Target, a LexA repressor DNA-binding domain-containing protein from the FCB group: MATTLSEDEKTILRYMIDLEDRGSEWPPARRIVTGTAIGSLRVEALLSTLALRGFVAAHPNLDEDPRYSVTSSGRQTLFKGGS

Starting antibody Fv, numbered sequentially along each chain: VH: EVQLVESGGGLVQPGGSLRLSCAASGFYYFNTRTHWVRQAPGQGLEWVAYIHPLLDITSYADSVKGRFTISADTSKNTAYLQMNSLRAEDTAVYYCARSYVYIIDRVLIIYFQYWGQGTLVTVSS VL: DIQMTQSPSSLSASVGDRVTITCRASQSISNYLAWYQQKPGKAPKLLIYSGSKLRSGVPSRFSGSRSGTDFTLTISSLQPEDFATYYCQQSHSYGGRITFGQGTKVEIK

Structure prediction before any mutation:
Amino acid sequence: MATTLSEDEKTILRYMIDLEDRGSEWPPARRIVTGTAIGSLRVEALLSTLALRGFVAAHPNLDEDPRYSVTSSGRQTLFKGGS
Amino acid sequence: EVQLVESGGGLVQPGGSLRLSCAASGFYYFNTRTHWVRQAPGQGLEWVAYIHPLLDITSYADSVKGRFTISADTSKNTAYLQMNSLRAEDTAVYYCARSYVYIIDRVLIIYFQYWGQGTLVTVSS
Amino acid sequence: DIQMTQSPSSLSASVGDRVTITCRASQSISNYLAWYQQKPGKAPKLLIYSGSKLRSGVPSRFSGSRSGTDFTLTISSLQPEDFATYYCQQSHSYGGRITFGQGTKVEIK
């Protein structure tokens, strides 16, 4: 069971949680790319795998681009990782 | 401008093979899945296969599993459907379609936002 | 597998009529349903996603709704360009399966 997070995955989750805790709207991938300075191809791949693992949700919207949120499991796995 | 163009359709005898291509252009977001959806003459839509080239994930309908192979060349933004052991019931217009990746509660959600114009495959004995 | 039972298979209507098409899922699919329009010789076109949300550029006379496993597409005032075949598609694809309803042909009366 792969509950371990890579450093890039932790960076993405922390950034998204920070946005949510400030009351920001759920970001598209391009906002996460800009905010984390991780390459766009890697951000999109990591968001997809985080979503399949249940740590992130990729929501439909009017613009067709997904909007991404962190699930309660995603918050818990980052917190349990002890960083 | 988003465009999908299928090619490679034609007339083939039962047991034969064809390779379909789906060339994409005008996409700004590459985290999408490419699907093949077919429509037999006078019939409804039937999903055939998909590929997620970013994650290298494929899936096939039971009716084609073992006979059809989907692949992609990301450098050419092109997907392929290799069709072997063709049967009369495979006769259809084959559309390629693209979908964004949506996932909620680990459930994959698929909407076909973009479609090509289709290529006709006729399998006649 | 999730089966989508679409009704009616065809209907005749006049310009200005209110048209209602239904799809029933064989099990719960939440709101994960799409509606497509297909004109003869053309590829399908996505109209509605998430059961009730209109895709950008789709006229507001189209609407979608859900009651349990029953989904409805409504055209409030049929226009000449709306004569087409409509398909529902369940979008709940955990396990990789995607299914369409059988289609509803909307014909001029």

The site spans a helical face of the target (E44 to R53), a short strand (A57 to H59) and an acidic loop (P60 to P66). The heavy chain makes most of the starting contacts. All structures and binding outcomes here are computational estimates, and none has been measured.

The first mutant combines heavy-chain I103F and R106N in CDR-H3. I103 rests on target A51 and L52 and forms a backbone-to-backbone hydrogen bond with A58, while R106 lies against R53 and G54 and hydrogen-bonds to the L52 backbone. The mutant is predicted to rank below the starting design. F103 keeps the isoleucine's contacts, but N106 only grazes G54. Lost reach at 106 may contribute, though the two effects cannot be separated.

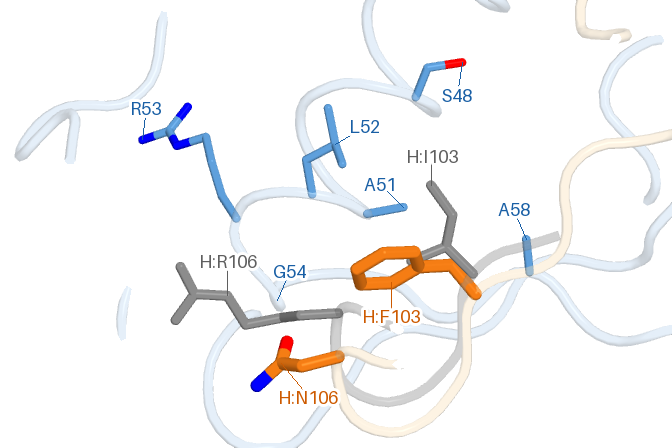
Heavy-chain I103F and R106N near target A51, L52, R53 and G54, with old side chains gray, new ones orange and target residues blue. Here and below, any dashes link polar atoms that lie close in one sampled model; the description keeps to bonds found in a majority of the models.

Heavy-chain I103W changes only the residue on target A51 and L52. By prediction, it may well bind less tightly than the starting design. W103 keeps the same partners, but heavy-chain R106 loses its L52 hydrogen bond and its contact with R53, suggesting that the bulky ring disturbs the surrounding loop.

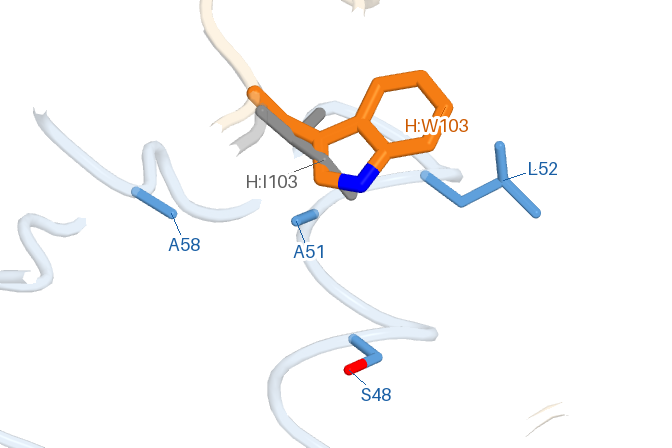
Heavy-chain I103W with target S48, A51, L52 and A58.

Light-chain Y49G removes a framework ring that lies against target P60 and L62. The modelled hold on the target is far firmer, and this mutant becomes the current lead. G49 scarcely reaches L62. Heavy-chain I104 now settles on H59 and P60, while R106 loses its L52 hydrogen bond and Y111 leaves P60. The tyrosine may have been crowding the target loop, so that removing it lets CDR-H3 seat better.

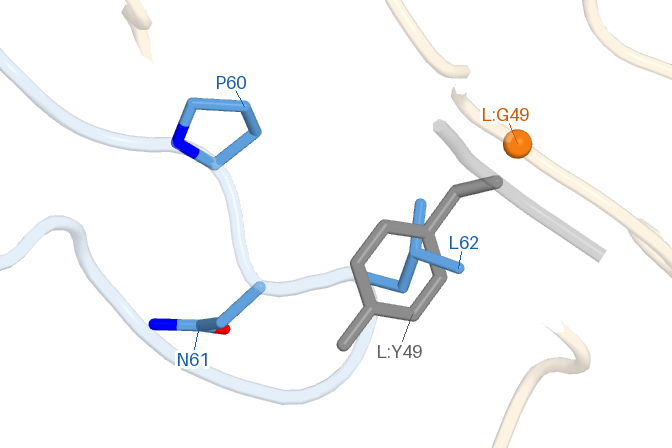
Light-chain Y49G with target P60, N61 and L62.

Light-chain L54S replaces a CDR-L2 leucine that only brushes target L62. Predicted affinity declines relative to the current lead. The serine is just as peripheral, so the contacts do not explain the drop. The leucine may help support its own loop.

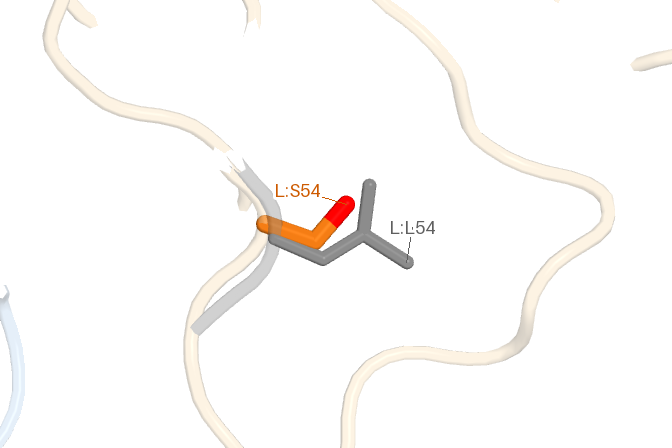
Light-chain L54S, with no target residue close enough to draw.

Heavy-chain L54V shortens a CDR-H2 side chain that leans on target E44. The mutation is expected to impair binding. V54 touches A45 instead, and new contacts from heavy-chain Y111 to P60 and light-chain S56 to D63 do not compensate. Leucine's length and shape probably fit this helix better.

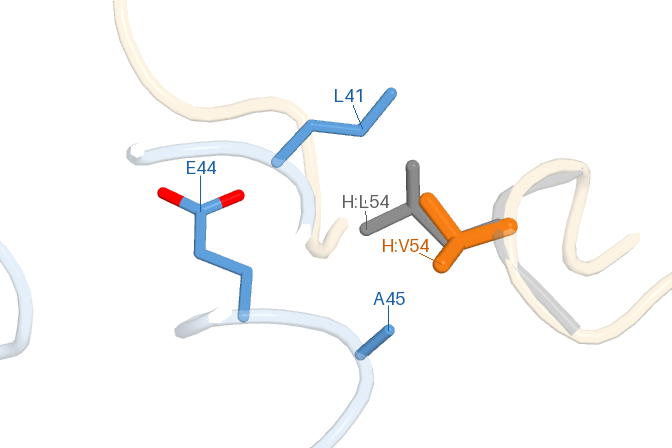
Heavy-chain L54V with target L41, E44 and A45.

Heavy-chain I103K is paired with light-chain G49V. The isoleucine covers target A51 and L52, and the glycine is at the fringe of L62. The mutant's predicted rank is far below the current lead. No reliable bound arrangement emerges, so there are no new contacts to interpret. A charge on a nonpolar patch and renewed bulk at light-chain 49 are both plausible causes.

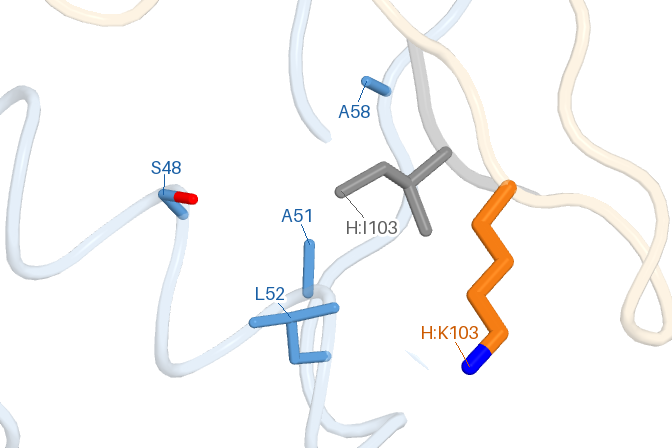
Heavy-chain I103K with target S48, A51, L52 and A58.

Heavy-chain V101M lengthens a CDR-H3 residue that has only glancing contact with target A58 and P66. The model suggests it may well bind about as tightly as the current lead, which stays unchanged. M101 reaches L52, and heavy-chain I109 meets P60. A flexible nonpolar chain seems to fit here without adding a net benefit.

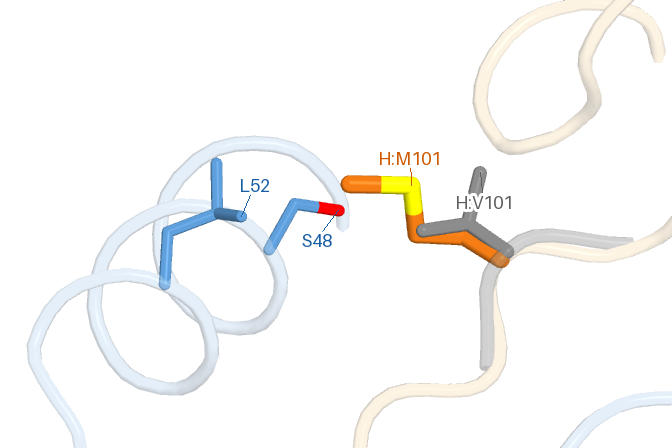
Heavy-chain V101M with target S48 and L52.

Heavy-chain Y100H comes with heavy-chain Y114N. Y100 lies across target E64, D65 and P66, whereas Y114 just skims D63. The computed hold is far looser than the current lead's. H100 keeps D65 and P66 but loses E64, and N114 makes no lasting contact. Heavy-chain N31 and Y102 also lose hydrogen bonds to E44 and E64. The smaller ring may cover the acidic loop less well, but Y114N could share the cost.

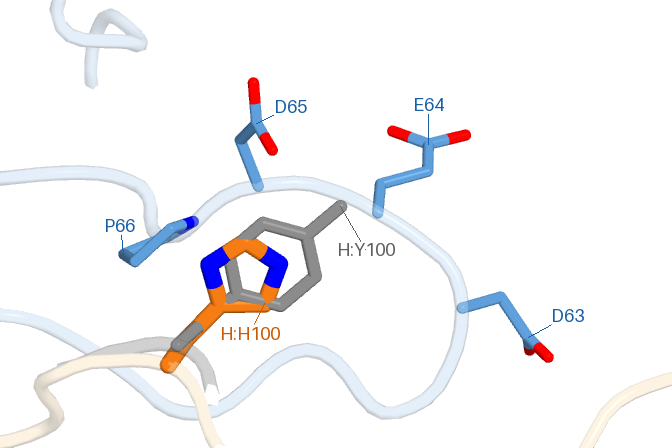
Heavy-chain Y100H with target D63, E64, D65 and P66.

Heavy-chain R106M and I110T both alter CDR-H3. In the current lead, R106 rests on target R53 and G54, and I110 has no consistent target contact. Predicted affinity improves, and both mutations are carried forward. M106 adds L52 to the arginine's partners and heavy-chain Y111 returns to P60, while T110 still makes no lasting contact. Methionine plausibly suits L52 and avoids a positive charge beside R53, although an indirect effect of I110T cannot be excluded.

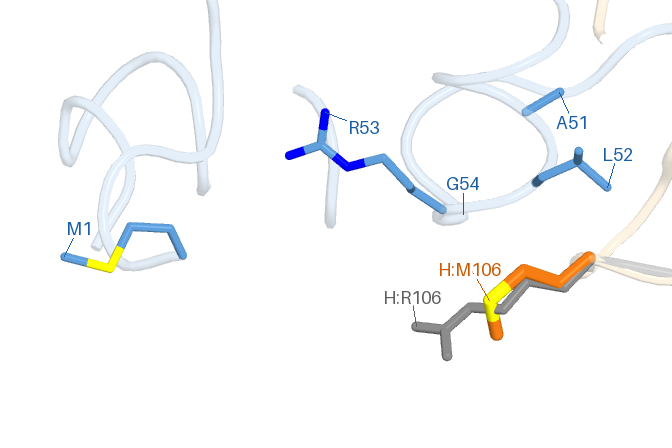
Heavy-chain R106M with target A51, L52, R53 and G54.

Heavy-chain L54K puts a positive charge in place of the leucine, which now sits on target E44 and A45. The change is predicted to impair binding relative to the current lead. K54 forms no salt bridge with E44 and only grazes L41, and heavy-chain Y29 loses D65. As with valine, a poorer fit against the helix is the likely cost.

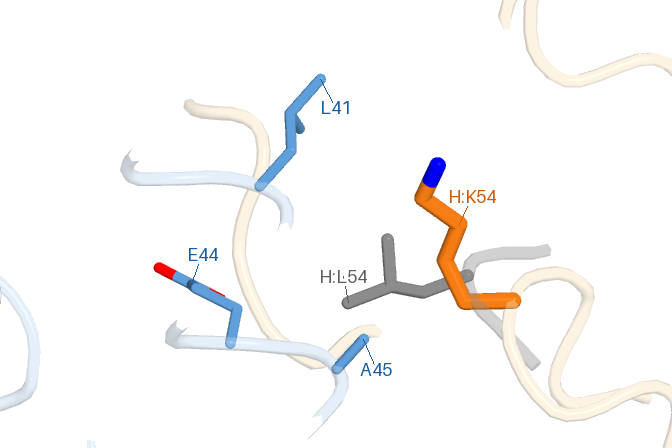
Heavy-chain L54K with target L41, E44 and A45.

Heavy-chain L54F is combined with heavy-chain Y102N. L54 contacts target E44 and A45, while Y102, in CDR-H3, nestles against H59, P60 and P66 and hydrogen-bonds to the E64 backbone. The pair ranks far below the current lead in predicted binding. F54 shifts to L41 and A45, and N102 retains only P60. Both residues lose contact with E44 or E64, respectively, so either mutation could be responsible.

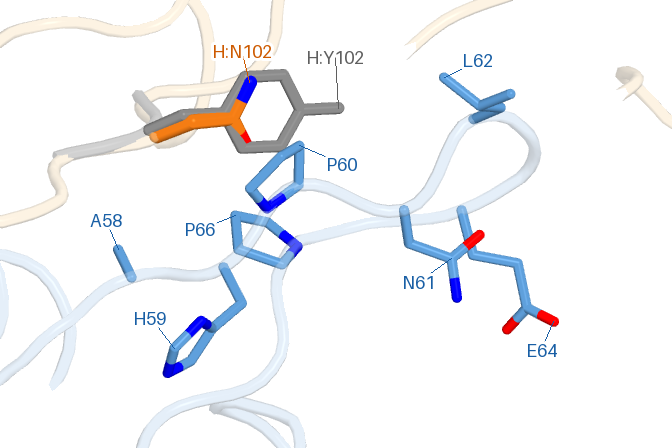
Heavy-chain Y102N with target H59, P60, E64 and P66.

Heavy-chain Y102G removes that same ring from target H59, P60 and P66, alongside light-chain S50D at a CDR-L2 position that brushes P60. By prediction, this mutant may well bind far less tightly than the current lead. G102 hardly touches A58 and P60, heavy-chain I104 loses P60, and D50 remains peripheral. The vacated space is a likely cause, though extra negative charge near an acidic loop may also matter.

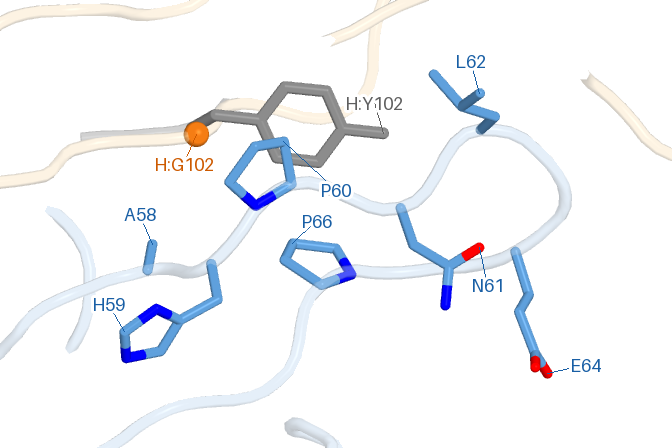
Heavy-chain Y102G with target A58, H59, P60 and P66.

Heavy-chain Y102Q alone replaces the tyrosine that touches target H59, P60 and P66 and bonds to E64. The modelled hold is far looser than the current lead's. Q102 keeps both prolines and hydrogen-bonds to the N61 backbone, but gives up H59 and the E64 bond. This mutant isolates position 102 and suggests that a flexible polar chain cannot replace a flat ring with a well-placed hydroxyl.

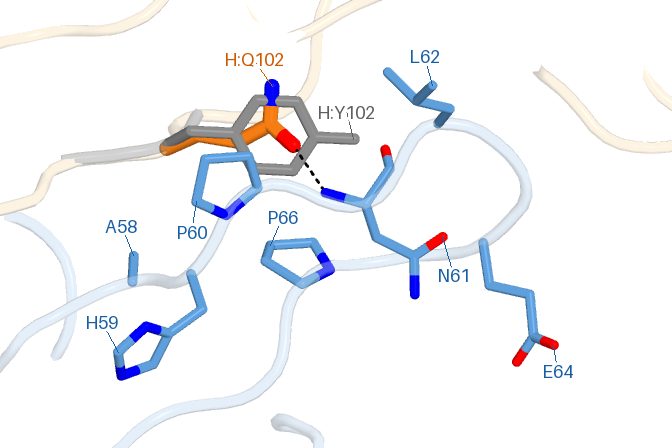
Heavy-chain Y102Q with target H59, P60, N61, E64 and P66.

Heavy-chain V101Y and light-chain S50I enlarge two marginal residues. V101 skims target S48, A58 and P66, and S50 skims P60. Computed affinity declines sharply from that of the current lead. Y101 presses on S48 and L52, I50 meets P60 and L62, and CDR-L2 gains further contacts with L62 and D63, while heavy-chain Y29 loses D65. The contacts give no clear explanation, but the added bulk at either position may push the binder out of its preferred seat.

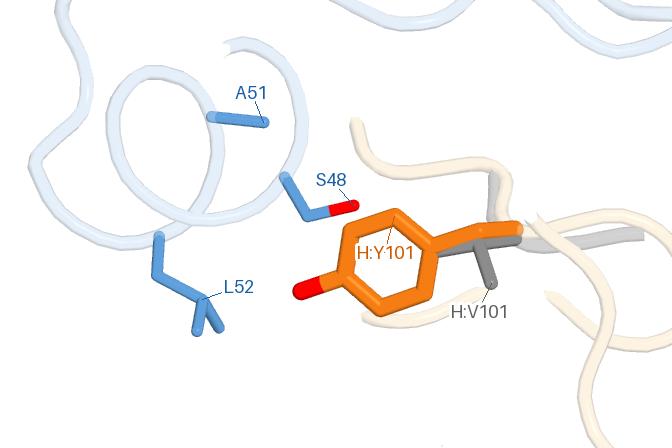
Heavy-chain V101Y with target S48, A51 and L52.

Heavy-chain Y29R accompanies heavy-chain I103N. Y29, in CDR-H1, rests on target D65, and I103 covers A51 and L52. Together the mutations are predicted to impair binding severely relative to the current lead. R29 only grazes D65 despite its opposite charge. N103 keeps A51 and the A58 backbone bond but loses L52, as does heavy-chain M106. Uncovering L52 and removing the ring from D65 may both contribute.

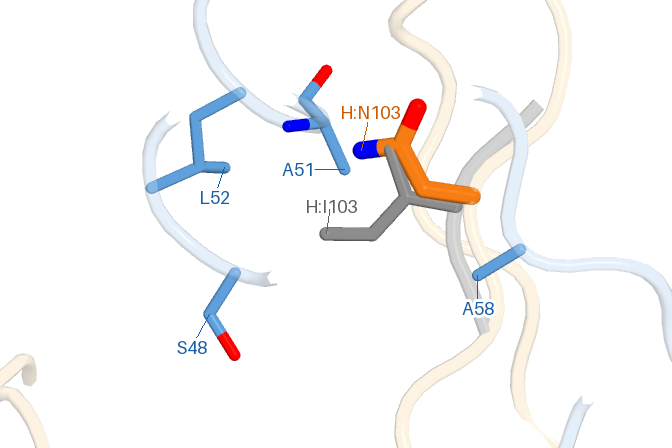
Heavy-chain I103N with target S48, A51, L52 and A58.

The best design carries light-chain Y49G with heavy-chain R106M and I110T. It has a confidently modelled interface and is predicted to bind far better than the starting design.

Final sequences: VH: EVQLVESGGGLVQPGGSLRLSCAASGFYYFNTRTHWVRQAPGQGLEWVAYIHPLLDITSYADSVKGRFTISADTSKNTAYLQMNSLRAEDTAVYYCARSYVYIIDMVLITYFQYWGQGTLVTVSS VL: DIQMTQSPSSLSASVGDRVTITCRASQSISNYLAWYQQKPGKAPKLLIGSGSKLRSGVPSRFSGSRSGTDFTLTISSLQPEDFATYYCQQSHSYGGRITFGQGTKVEIK

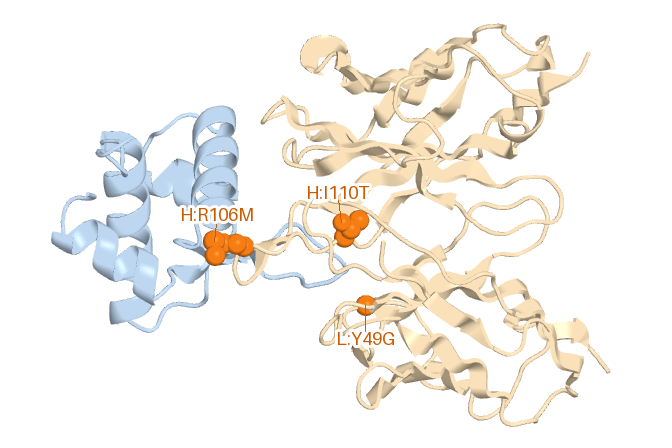
The final complex, with the target pale blue, the binder pale orange and the side chains that differ from the start as orange spheres.

The predictions favor an interface centered on CDR-H3. Against the target's loop, they favor tyrosine at heavy-chain 102, where every replacement fares far worse, and probably at heavy-chain 100. Around target A51 and L52 they favor medium-sized nonpolar side chains: isoleucine at heavy-chain 103 and, on the evidence of a paired mutation, methionine at 106. Heavy-chain 101 accepts valine or methionine, and leucine at heavy-chain 54 suits E44 and A45. The final model also has hydrogen bonds from heavy-chain N31 to E44 and S48, and a salt bridge from light-chain R55 to D63, though neither position is tested by mutation.

In the light chain, the predictions favor glycine at 49, apparently leaving room beside target P60 and L62, and keeping leucine at 54. They argue against tryptophan at heavy-chain 103 and, less directly, against polar residues there or added bulk at heavy-chain 101 and light-chain 50 together. Positive charges placed near E44 or D65 form no salt bridge in these models, and extra contacts alone do not ensure better predicted binding.